# Substitutions in a minibinder against a Bacteroidota sigma70 factor

The target was RNA polymerase sigma70 factor from Bacteroidota, possibly a single domain of it.

Target sequence: MNKIIEGCQNNEQSSQRRLYELYAKRMVAVCLRYTDDYEIARDLMHDGFIKVFHCIADYRGYGSFEGWLRRIFVNLSLDYIKKRINRVDIEQVDCLSERERDDFSLTQDIDTMAIYDAIKQLPEVARTIFNMFNIDGYSIKEIGEQLNMSSEAVRSQHSRAKERLRRILMKE

Starting binder sequence: MKSSRKERREKIVDKLDNFLDRQERYVEDFYDNPDPSDEEKEEFRSAHRINFPEFFEVLSKLRRQ

All structures and effects on binding were computed predictions, presumably reasonable but never measured.

## R to K at position 9, R to Q at position 45

In the starting binder, R9 hydrogen-bonded to the target backbone at L169 and E172, and R45 met target Y138 and E142. The substitutions appeared to impair predicted binding. The mutant could not be placed reliably, leaving the cause unclear.

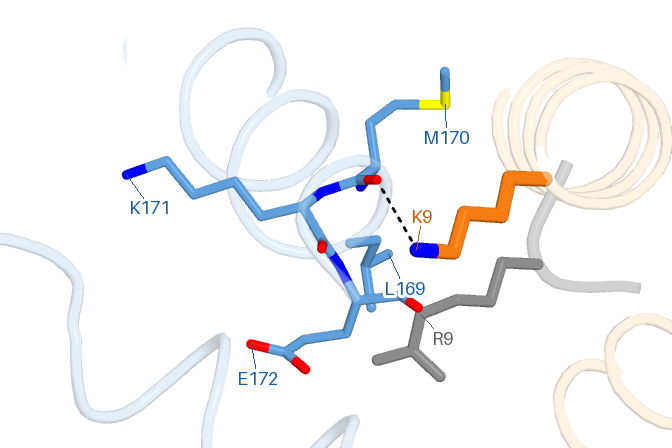
K (orange) replacing binder R9 (gray), with target L169 to E172 (blue). Throughout, dashed lines are the polar contacts of just the one model drawn; only those that persist from model to model count as bonds in the text.

## E to I at position 10, H to N at position 48, L to F at position 59

Binder E10 rested on target M170, H48 met target S64 and E66, and L59 grazed target I115. This mutant looked like a wash in prediction and was set aside. In a shifted pose, I10 retained target M170, N48 grazed R70, and F59 packed against I115, A118 and L169. Aromatic contacts lost elsewhere may have offset the gains.

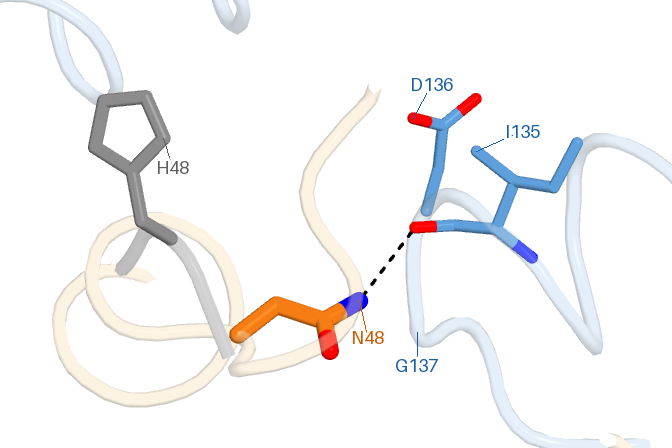
N replacing binder H48, with target I135 to G137 and the old binder overlaid on the new pose.

## Q to L at position 23, F to L at position 52

Binder Q23 grazed target N134, while F52 lay against target Y116, I119 and I135. Once both leucines were introduced, the predicted interaction weakened. No dependable pose emerged; leucine may have covered that hydrophobic patch less fully than the ring.

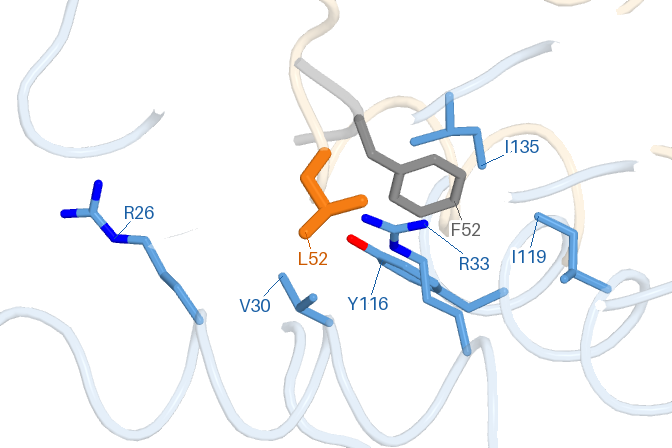
L replacing binder F52, overlaid on the earlier pose, with target Y116, I119 and I135.

## R to K at position 9, L to I at position 20, E to D at position 28, F to L at position 56

Binder R9 held the target's C-terminal backbone, L20 contacted target F130 and N134, E28 target F133 and R155, and F56 target T112, I115 and Y116. These substitutions appeared to reduce modelled binding. Placement was uncertain, and none could be blamed individually.

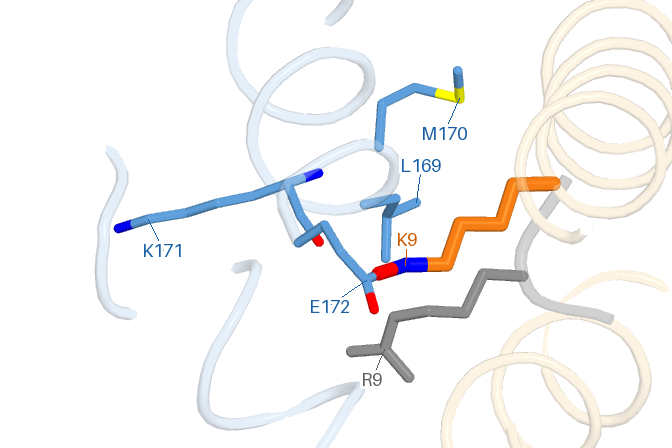
K replacing binder R9, with target L169 to E172.

## E to D at position 42, R to D at position 45, H to W at position 48, N to E at position 51

Binder E42 and R45 formed salt bridges with target R71 and E142, respectively; H48 met target S64 and E66, and N51 lacked a steady partner. The mutant looked like a step backward in prediction. Its pose was unresolved, although D45 might have repelled target E142.

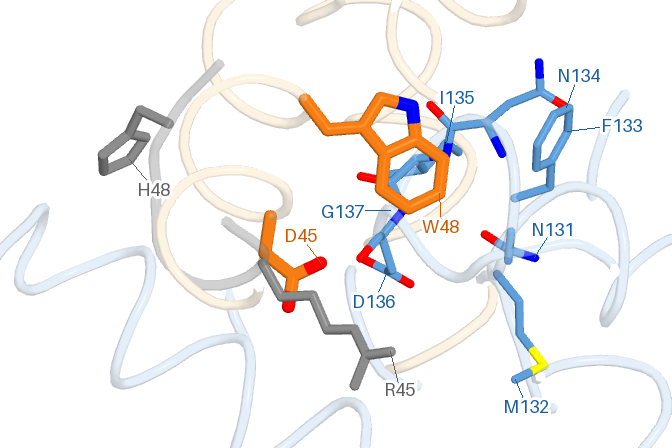
W and D replacing binder H48 and R45, overlaid on the earlier pose, with target N131 to G137.

## R to Y at position 9, Q to Y at position 23

Binder R9 engaged target L169 and E172, and Q23 lightly touched target N134. With both tyrosines introduced, the computed interaction weakened. No clear pose resulted; tyrosine may have suited the acidic chain end less than a flexible cation did.

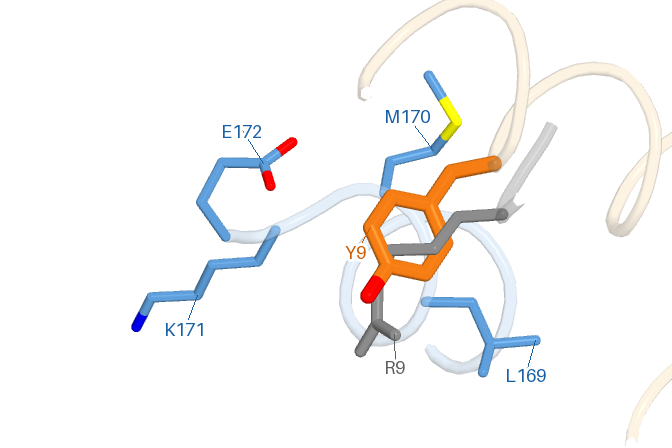
Y replacing binder R9, with target L169 to E172.

## Q to I at position 23, I to S at position 50, P to R at position 53

Binder I50 packed against target I135, while Q23 and P53 grazed target N134 and Y116. The substitutions appeared to leave predicted binding about the same and were not retained. I23 packed against target N134, S50 had no steady partner, and R53 approached the like-charged target R70. New polar contacts with target E142 may have balanced losses at binder D21 and E24.

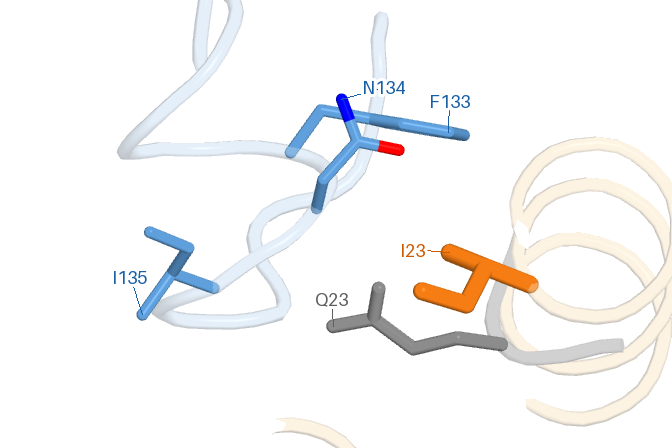
I replacing binder Q23, with target F133 to I135.

## E to K at position 24, R to Y at position 63

Binder E24 hydrogen-bonded to target N134 and H158 and paired with K162; binder R63 paired with target D111. This mutant looked like a predicted setback. It lacked a reliable pose, plausibly because both salt bridges were forfeited and K24 would face another lysine.

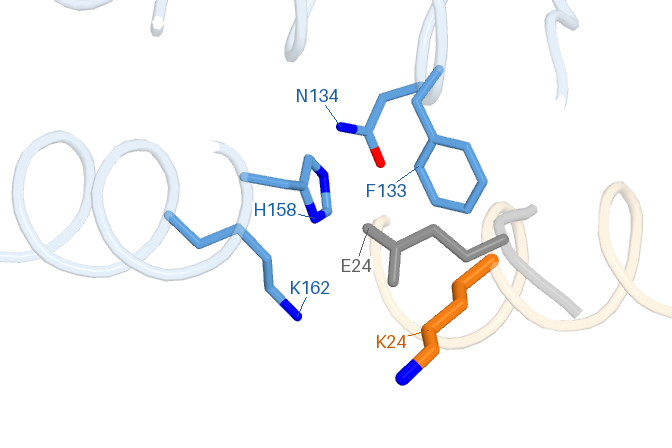
K replacing binder E24, with target F133, N134, H158 and K162.

## D to H at position 21, E to K at position 42, S to T at position 46, F to L at position 52

Binder D21 and E42 paired with target K162 and R71, S46 skimmed the target around G67, and F52 covered the hydrophobic patch. Once these substitutions were made, the modelled interaction weakened. The pose was indeterminate; charge reversal beside target R71 and loss of the ring were both plausible causes.

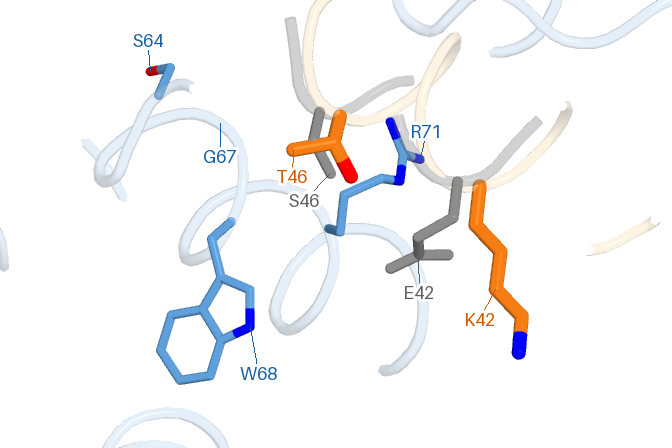
T and K replacing binder S46 and E42, with target S64, G67, W68 and R71.

## L to M at position 20, A to V at position 47, F to K at position 52, F to H at position 56

Binder L20 contacted target F130 and N134, A47 grazed target R70, and both phenylalanines packed around target Y116. The substitutions appeared to impair computed binding, so the starting design remained the current lead. No trustworthy pose emerged, though burying K52 against hydrophobic residues would probably have been costly.

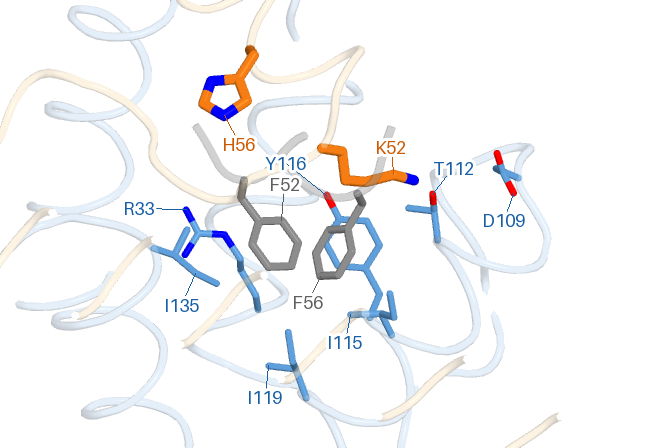
K and H replacing binder F52 and F56, overlaid on the earlier pose, with target I115, Y116, I119 and I135.

## R to K at position 9, F to Y at position 19, H to M at position 48, F to V at position 56

Binder R9 held target L169 and E172, F19 had no steady partner, H48 met target S64 and E66, and F56 contacted target T112, I115 and Y116. This mutant looked like a large predicted improvement and became the current lead.

K9 hydrogen-bonded to the target backbone from M170 to E172, and Y19 to that of N134. M48 packed against target G137, V56 retained target T112 and I115, and binder I12 and L16 gained packing along the target's last helix. The added hydroxyl and nonpolar contacts may have outweighed losses that included the binder's D21 salt bridge, but no substitution was tested alone.

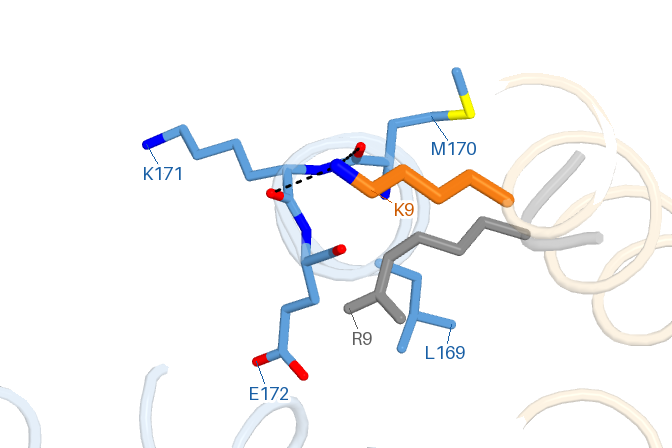
K replacing binder R9, with target L169 to E172.

## R to E at position 5, R to F at position 49

Binder R5 grazed target E172, while R49 lay against target R70 and paired with D136. Once the pair was introduced, the predicted interaction weakened sharply. E5 still grazed target E172, F49 contacted target R70 and I135, and binder L16 lost its packing. Repulsion near the acidic chain end may have loosened the binder's first helix, although the two substitutions were not separated.

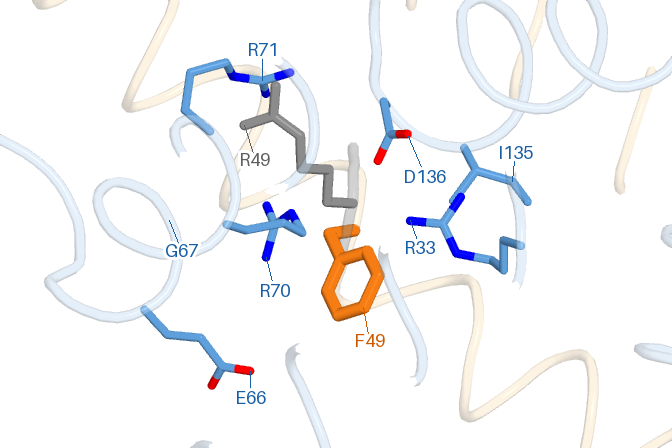
F replacing binder R49, with target R70, I135 and D136.

## S to D at position 46, R to F at position 49, S to D at position 60

Binder S46 and S60 lightly touched target G67 and D111, and R49 paired with target D136. These substitutions appeared to improve predicted binding and were carried forward. D46 hydrogen-bonded to target S64 and formed a salt bridge with R70. F49 again met target R70 and I135, while D60 reached target M113 and the A114 backbone.

Offering target R70 an acid while removing a neighbouring cation probably suited this basic patch. The tolerance of F49 here cast suspicion on E5 in the preceding mutant, although the aspartates might instead have compensated for F49.

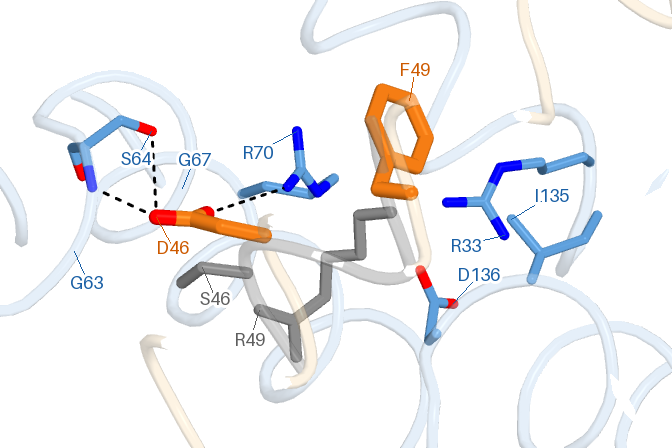
F and D replacing binder R49 and S46, with target S64, R70, I135 and D136.

## K to E at position 9, Y to W at position 31, D to R at position 60

Binder K9 contacted target M170 and E172, Y31 hydrogen-bonded to target G137 and E142, and D60 met target M113 and A114. In prediction, the mutant looked like a step back from the current lead. E9 retained only target M170, W31 packed without either hydrogen bond, and R60 had no steady partner. The missing hydroxyl and repulsion from target E172 may both have contributed.

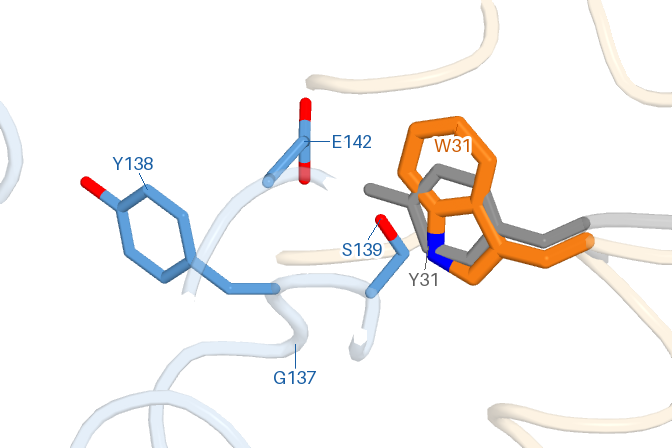
W replacing binder Y31, with target G137, Y138, S139 and E142.

## E to A at position 42, M to A at position 48, L to F at position 59, R to E at position 63

Binder E42 paired with target R71, M48 contacted target N134 and G137, and L59 and R63 rested on target I115 and A114. With these substitutions, the modelled interaction weakened greatly. The pose shifted: A42 touched target R71 without a salt bridge, A48 lost contact, F59 moved to target Y116 and I135, and E63 to target A29. The two alanines may have removed supports that positioned the binder's second helix.

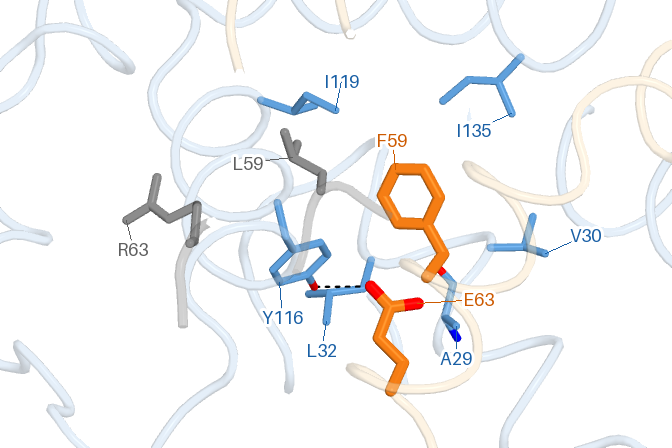
E and F replacing binder R63 and L59, with target A29, Y116 and I135 and the old binder overlaid on the new pose.

## R to Q at position 45, R to E at position 63

Binder R45 contacted target G137 and Y138 and paired with E142; binder R63 rested on target A114. The substitutions appeared to improve predicted binding and were kept. Q45 hydrogen-bonded to the target's D136 backbone and packed against G137, while E63 stayed on target A114 despite the like charge of nearby E172. The neutral amide may have suited this loop in the remodelled interface, though it had also appeared in the unfavorable first mutant. The contacts suggested no benefit from E63.

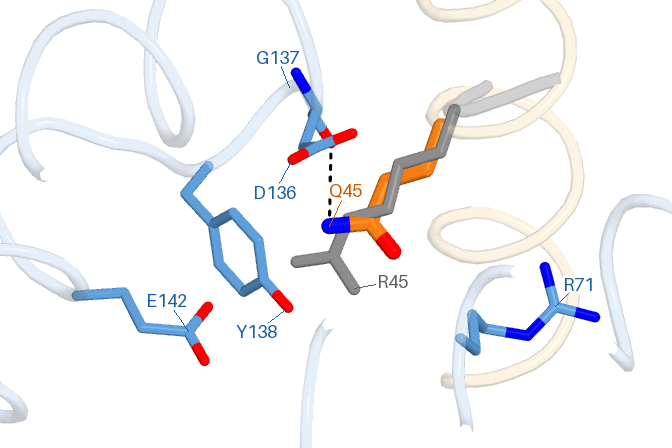
Q replacing binder R45, with target D136, G137, Y138 and E142.

## The accumulated substitutions

The last mutant was the best overall, with far better predicted binding than the start. It carried K9, Y19, Q45, D46, M48, F49, V56, D60 and E63.

Final binder sequence: MKSSRKERKEKIVDKLDNYLDRQERYVEDFYDNPDPSDEEKEEFQDAMFINFPEFVEVLDKLERQ

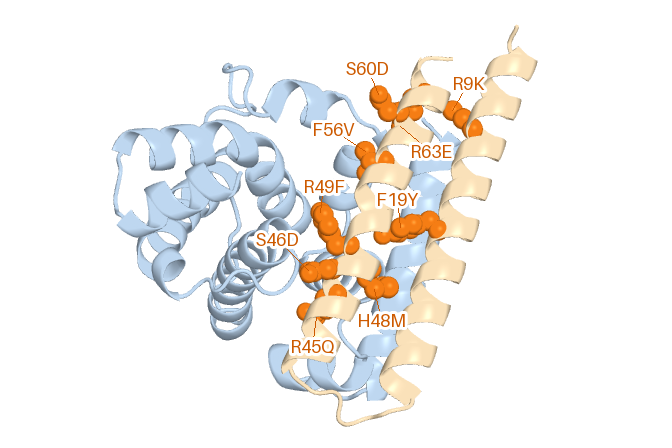
The final complex, with the target pale blue, the binder pale orange and substituted side chains as orange spheres.

On the binder's first helix, the predictions favored nonpolar residues at 12, 13, 16 and 20 against target F130 and the stretch from L165 to M170. They also favored lysine at 9 near the target's chain end, acids at 17 and 24 facing target R166 and K162, and tyrosines at 19 and 31 bonding to the target backbone at N134 and G137.

On the second helix, they favored acids at 42 and 46 for target R70 and R71, lysine at 41 for target E142, glutamine at 45 and methionine at 48 against target G137, and phenylalanine at 49 beside target R70. Binder F52, supported by nonpolar residues at 55, 56 and 59, covered target I115, Y116, I119 and I135.

The predictions disfavored mutants with acids at binder position 5 or 9, lysine at 24 or 42, alanines at 42 and 48, or replacements for Y31 or F52. Because substitutions always came in groups, each of these preferences remained an inference.